Editing a minibinder against the arsenical resistance operon repressor

Our target was the bacterial arsenical resistance operon repressor.

Target sequence: MTWSLPSPLPRHVAELIAARFAAFADPLRLQILDELRREGELSVGELVERLAATQQNVSKHLSVLLQRGVVSRRKQGTRALYRIADPYVLEMCELVCGSLQREIDALVRLVAGESPDVAGSSTASSRRLVGRPAPRANGEQPPAGGGRR

Starting minibinder: GKKKEKVIKYVDEAGERLIENFNESFPETNGTELDVLLLFDLYYLYERDAFISFVYDNLDVNMDEIDEFMDIFKKKMKEVKKQLLKAWEESQ

Predicted complex (target, then binder):
Amino acid sequence: MTWSLPSPLPRHVAELIAARFAAFADPLRLQILDELRREGELSVGELVERLAATQQNVSKHLSVLLQRGVVSRRKQGTRALYRIADPYVLEMCELVCGSLQREIDALVRLVAGESPDVAGSSTASSRRLVGRPAPRANGEQPPAGGGRR
Amino acid sequence: GKKKEKVIKYVDEAGERLIENFNESFPETNGTELDVLLLFDLYYLYERDAFISFVYDNLDVNMDEIDEFMDIFKKKMKEVKKQLLKAWEESQ
């Protein structure tokens, strides 16, 4: 025997559901989750290095995610390592990303159909080039250009 | 120290806010034990996120300190939850 959510949905239950969605309505928090998804397990320092964010903000978001059970933490010496602990987070993110991807694909088709750099094109040779990487000089930074620094 | 005094004061005020919001939102009639638990969980979630932000935005904390302060917060909220459940049981 199981409990079901009431129908019609009471206001306070709807607020609980909304609060669950709100846990993911933050770009930095989504970037943290994506890094953890990709790498498996990361420390605060590693996340700060990978993201354009302060250690304070990363730690704050990780504390929120930890207390909500979205991530878990284990100690390794003087550092804490975080990983995703809630598999439903990954499934939910995939659904939303898929929806966004379909919208982006539609926009790309509209832009490609309106490209002025290829007249009478019927093949790949008529496709415009997507912007080029900003290179750079030496070292690790691609500079500049249109894409510059 | 001074960090802990600020935390205790904040946590006491958070407990009072939770009780006030709970009482304003709780059904006047036919409220169930499940309604108590769900409404508590709602305001607990809001107060917990606010507490984490308060600590990081106003205090310079390391991992051991945030863990200690979260324990203070959780202890108070467990007390508040017991108080709300007891009040509901006595009103039956």
């Amino acid at each position: 025997m199981t409990w079901s959510l009431p129908s019609p949905l009471p206001r306070h239950v709807a607020e609980l559901i909304a609060a669950r969605f709100a846990a993911f309505a933050d770009p930095l928090r989504l970037q943290i989750l994506d890094e953890l998804r990709r790498e498996g397990e990361l420390s605060v320092g590693e996340l700060v290095e990978r993201l354009a964010a302060t250690q304070q903000n990363v730690s704050k978001h990780l504390s929120v995610l930890l207390q909500r059970g979205v991530v878990s933490r284990r100690k390794q010496g003087t550092r804490a390592l975080y990983r995703i602990a809630d598999p439903y987070v990954l499934e939910m993110c995939e659904l939303v990303c898929g929806s966004l991807q379909r919208e982006i694909d539609a926009l790309v088709r509209l832009v490609a159909g309106e490209s002025p750099d290829v007249a009478g094109s019927s093949t790949a040779s008529s496709r415009r080039l997507v912007g080029r990487p900003a290179p750079r000089a030496n070292g690790e930074q691609p500079p500049a250009g249109g894409g510059r620094r | 120290g001074k960090k802990k005094e600020k935390v205790i004061k904040y946590v006491d005020e958070a407990g009072e806010r939770l009780i006030e919001n709970f009482n304003e939102s709780f059904p006047e009639t036919n409220g169930t034990e499940l309604d108590v638990l769900l409404l508590f969980d709602l305001y607990y979630l809001y107060e917990r996120d606010a507490f984490i932000s308060f600590v990081y935005d106003n205090l310079d904390v390391n991992m051991d300190e945030i863990d200690e302060f979260m324990d203070i917060f959780k202890k108070k909220m467990k007390e508040v939850k017991k108080q709300l459940l007891k009040a509901w049981e006595e009103s039956q």

Every structure and every effect on binding described here was computed, and none was measured.

We began with L38F, in the binder's second helix, and predicted binding was weaker than for the parent, meaning the best design so far. Leu38 had rested against the target's Leu16, and phenylalanine reached Trp3, His12 and Val13 as well. The wider contact brought no benefit, perhaps because the rigid ring fitted less comfortably than leucine.

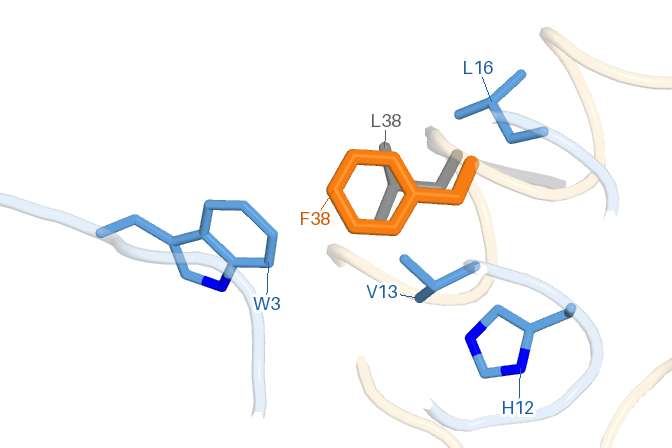
L38F beside the target's Trp3, His12, Val13 and Leu16, with the old side chain in gray, the new one in orange and target residues in blue. Throughout, dashed lines are the polar contacts of just the one model drawn; the text follows the consensus of the predictions, so the two can differ.

The next mutant, Y56R, was expected to hurt badly. Tyr56, in the same helix, had lain against the target's Ser59, Lys60 and Ser63, hydrogen-bonding to Ser63 and, through backbone, to Gln56. With arginine, the binder could not be placed reliably. Trading a flat ring for a flexible positive chain beside Lys60 probably spoiled both shape and charge.

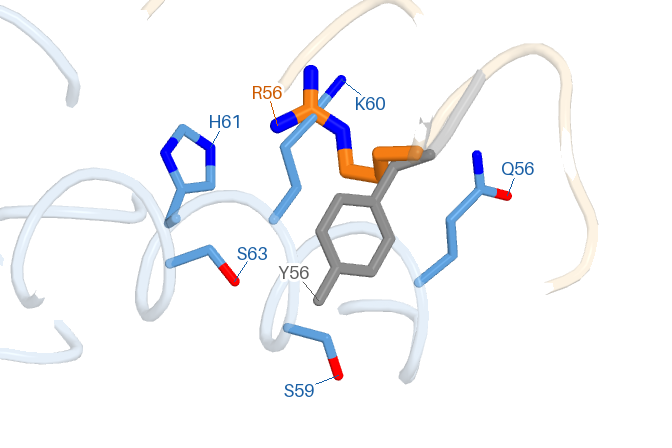
Y56R, laid onto the parent's pose, with the target's Gln56, Ser59, Lys60, His61 and Ser63.

L45F and R48F together made predicted binding far weaker. Leu45 had touched the target's Ala19 and Arg68, while Arg48 lay along Gln67 and hydrogen-bonded to its backbone. This mutant had no trustworthy bound arrangement. Two rings on neighboring helical turns may have been too bulky, but the pair could not tell us which mattered more.

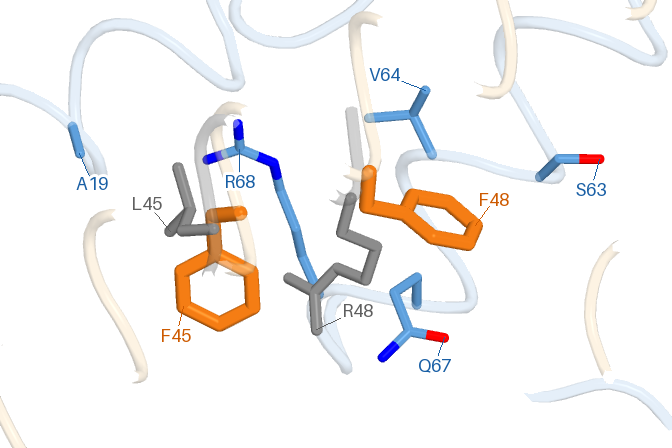
L45F and R48F near the target's Ala19, Ser63, Val64, Gln67 and Arg68.

Then came R48Q, which was predicted to be helpful. Glutamine gave up the hydrogen bond to the backbone of the target's Gln67 but stayed in contact with that residue. It also removed a positive charge from beside the target's Arg68, so relief from repulsion likely outweighed the lost bond. This mutant became the parent.

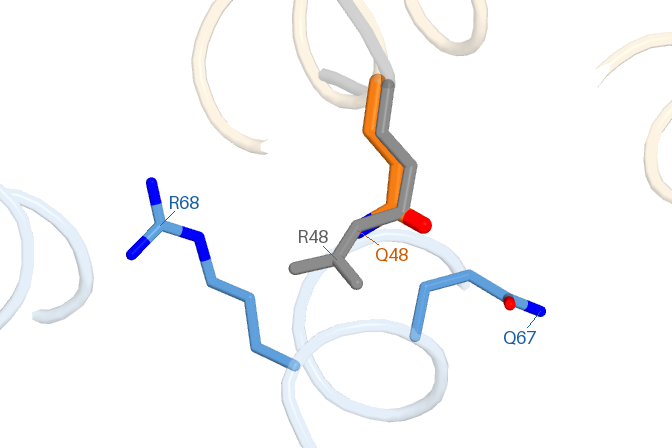
R48Q with the target's Gln67 and Arg68.

With D41E and I66M added, predicted binding was stronger. Asp41 had only grazed the target's Leu16, and glutamate, one carbon longer, settled against it. In the binder's third helix, Met66 remained as loosely in touch with the target's Ser63 as isoleucine had been. The visible gain was at position 41, though neither edit was tested alone. Both were carried forward.

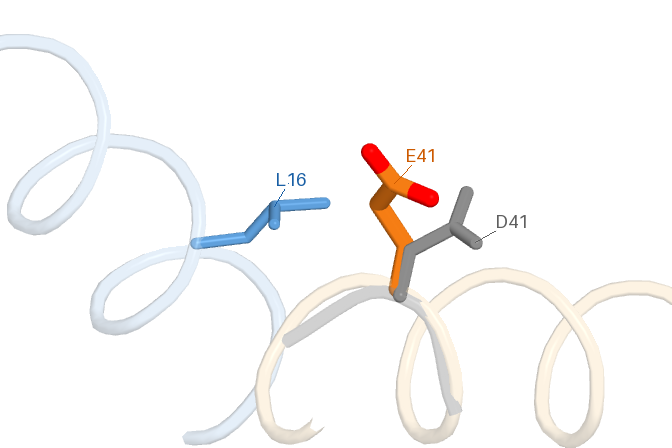
D41E with the target's Leu16.

Y46I was predicted to be harmless, though no help either. Tyr46 had brushed the target's Glu15 and Ala19, and isoleucine made no lasting contact, which suggested that the ring contributed little. The parent kept its tyrosine.

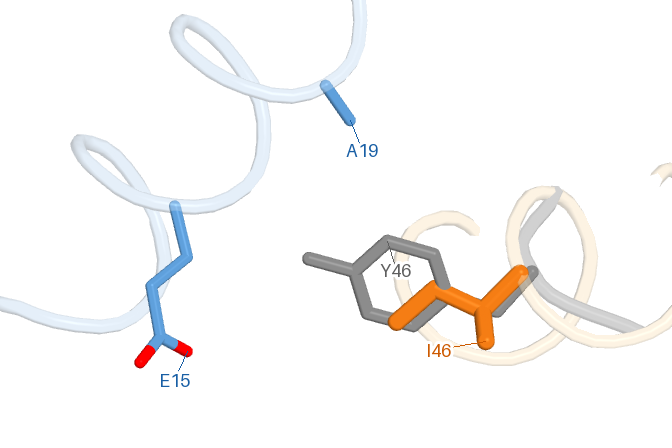
Y46I near the target's Glu15 and Ala19.

The pair Q48M and I52V was expected to hurt. Methionine lay against the target's Gln67 just as glutamine had. Ile52 had spanned the target's Ser63, Val64 and Gln67, whereas the shorter valine lost Gln67 and met Lys60. A poorer fit at position 52 was plausible, but so was a cost from losing the polar amide at 48. Neither edit stayed.

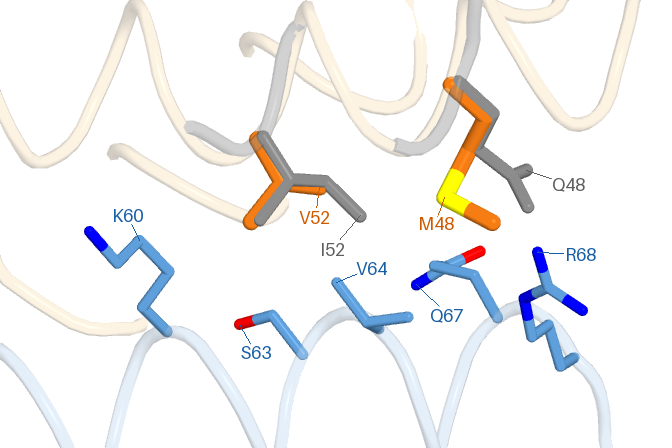
I52V and Q48M with the target's Lys60, Ser63, Val64, Gln67 and Arg68.

L45V left predicted binding about the same. Leu45 had leaned on the target's Arg68, and the smaller valine scarcely reached it. That contact was apparently worth little, but with nothing gained, leucine remained.

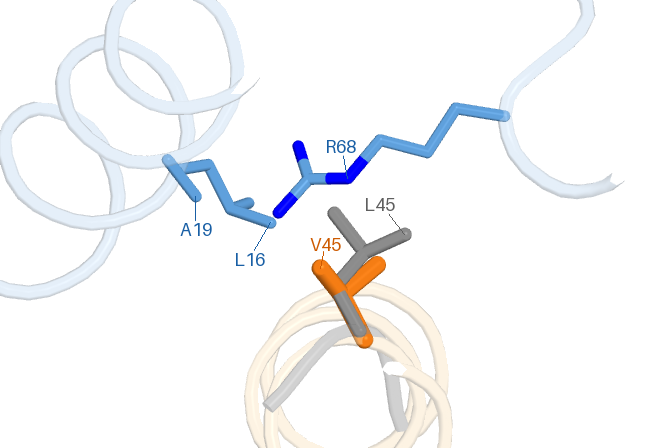
L45V near the target's Leu16, Ala19 and Arg68.

In the third helix, M70Y was predicted to be harmful. Both methionine and tyrosine rested on the target's Gln67, but in the mutant the binder's Lys74, one turn along, lost its hydrogen bond to that glutamine. The ring may have disturbed an arrangement that flexible methionine allowed.

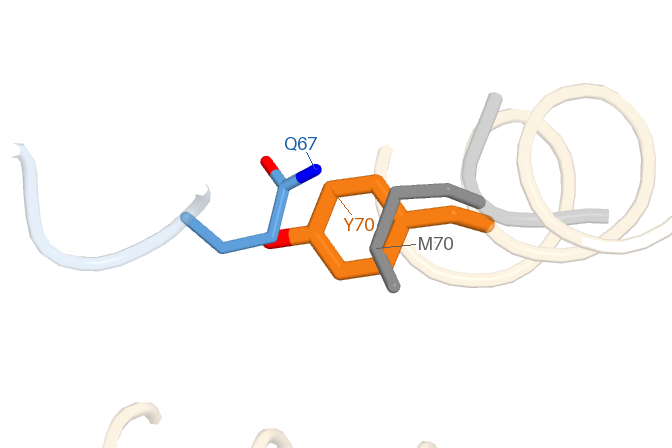
M70Y with the target's Gln67.

For L42S combined with D67E, predicted binding was essentially unchanged. Leu42 had covered the target's Glu15 and Leu16, and serine held on to Leu16 alone. Glutamate preserved the salt bridge from the binder's Asp67 to Arg73, on a strand of the target. Meanwhile the binder's Thr29 and Asp35 gained packing against the target's His12, and Leu45 against Ala19, possibly offsetting the smaller side chain. The parent stood.

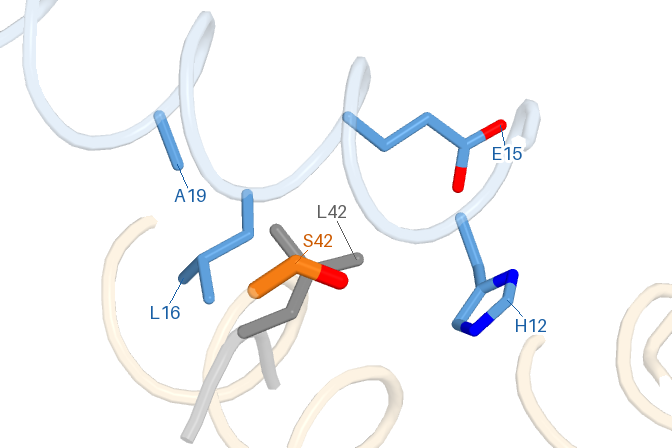
L42S with the target's His12, Glu15, Leu16 and Ala19.

D35L with D57E was expected to hurt a great deal. The binder's Asp35 had hydrogen-bonded to the target's His12, which leucine could only lie against. Asp57 had made a salt bridge to the target's Lys60 and a hydrogen bond to Gln56, and the longer glutamate kept just the bridge. Each edit thus removed a hydrogen bond, and either loss, or both, could have been responsible.

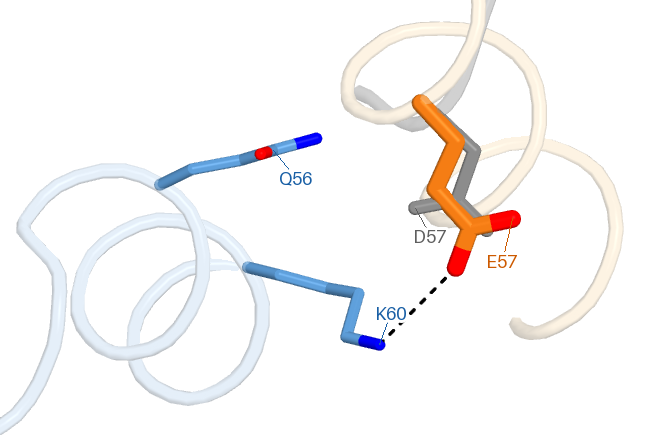
D57E with the target's Gln56 and Lys60.

D67Q made predicted binding much weaker. The binder's Asp67 had paired with the target's Arg73, and neutral glutamine hardly met it. New contacts from the binder's Thr29 and Leu39 to the target's His12 did not make up for this. Glutamate, nearly the same size as glutamine, had kept the bridge in the earlier double mutant, so the missing negative charge was the likely cause.

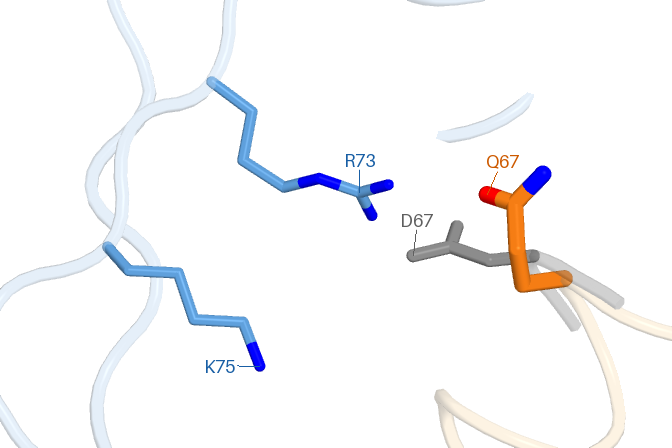
D67Q near the target's Arg73 and Lys75.

Next door, M66H was predicted to be harmful. Met66 had only skimmed the target's Ser63, while histidine pressed against it and formed a hydrogen bond. But the binder's Tyr56 lost its own bond to that serine. The newcomer seemed to compete with a better partner, so a new hydrogen bond need not be a net gain.

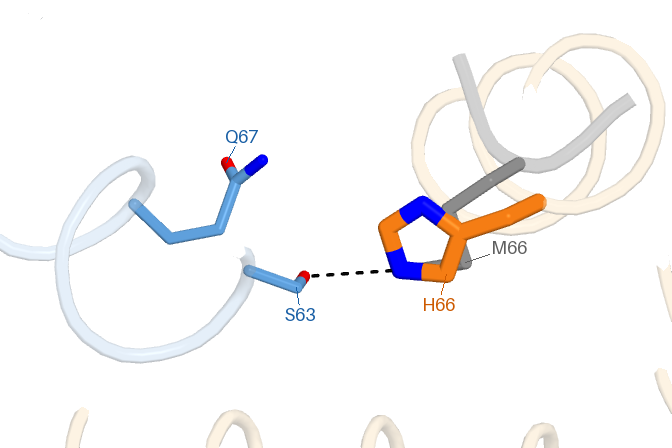
M66H with the target's Ser63 and Gln67.

We then saw L45F by itself, and it was expected to hurt. Where leucine had touched the target's Arg68, phenylalanine met Leu16 instead, and the binder's Ile52 lost contact with the target's Gln67. Since valine had been tolerated here, extra bulk looked like the trouble, perhaps nudging the helix out of place.

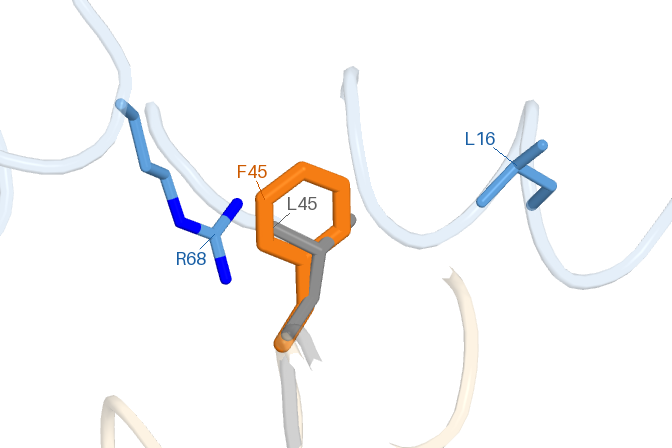
L45F with the target's Leu16 and Arg68.

Under I52W and D57S, predicted binding was far weaker. The parent's Ile52 had fitted against the target's Ser63, Val64 and Gln67, and its Asp57 had engaged Gln56 and Lys60. The mutant yielded no dependable complex to inspect. Tryptophan may have been too large, and serine could not form a salt bridge, but their effects could not be separated.

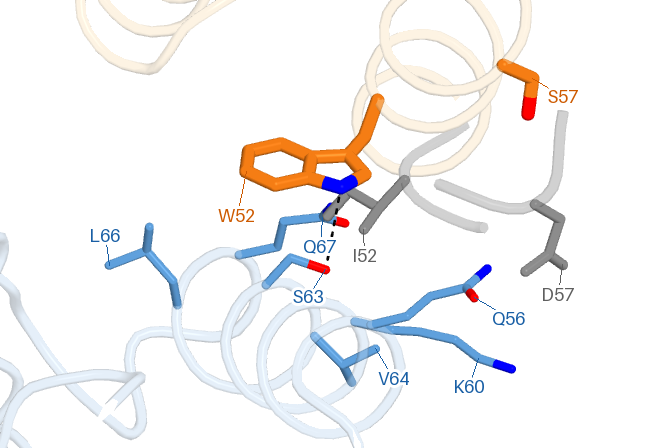
I52W and D57S near the target's Gln56, Lys60, Ser63, Val64, Leu66 and Gln67.

L39V, in the second helix, was expected to help. In the parent, Leu39 made only glancing contact with the target's His12. Valine nestled against it, and Thr29, in a binder loop, joined in. The compact side chain may have let this region sit closer. Thr29 alone was an unlikely explanation, since its contact had also appeared in mutants that did not improve. The edit was kept.

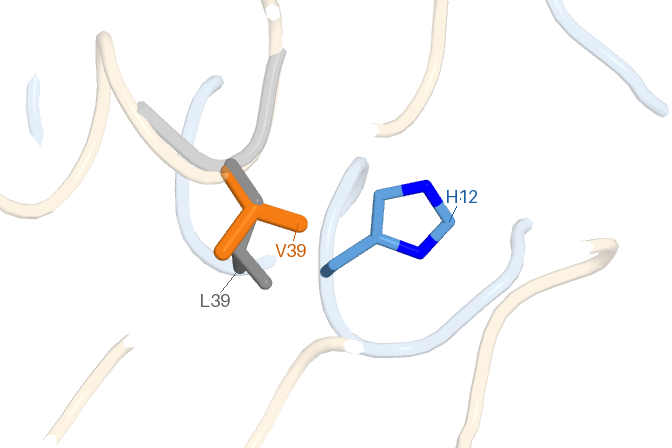
L39V with the target's His12.

That mutant was the best overall, carrying L39V, D41E, R48Q and I66M. Its predicted binding was far stronger than the starting design's, and its interface was modelled with confidence.

Final minibinder: GKKKEKVIKYVDEAGERLIENFNESFPETNGTELDVLLVFELYYLYEQDAFISFVYDNLDVNMDEMDEFMDIFKKKMKEVKKQLLKAWEESQ

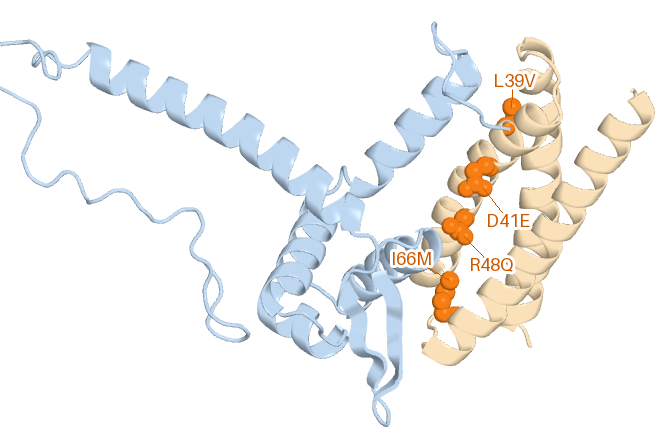
The whole final complex, with the target in pale blue, the binder in pale orange and side chains that differ from the start as orange spheres.

So what did this target want? The predictions favored a binder whose second and third helices offered acidic partners to its positive residues: Asp67 for the target's Arg73, Asp57 for Lys60 and Asp49 for Arg68. The evidence was clearest at binder position 67, while 49 was never varied. They also favored keeping Tyr56 against the target's Ser59, Lys60 and Ser63, Ile52 over Val64, and flexible Met70 and hydrogen-bonding Lys74 at Gln67, with neutral glutamine at binder position 48.

Around the target's Trp3, His12 and Leu16, the predictions favored modest side chains that fitted closely: the binder's Leu38 and Val39, with Asp35 supplying a hydrogen bond and Glu41 possibly adding useful reach. Binder positions 45 and 46 tolerated smaller residues. The things to avoid were positive charge beside the target's Lys60 or Arg68, aromatic rings at binder positions 38, 45 and 70, and new polar contacts that came at the expense of existing ones.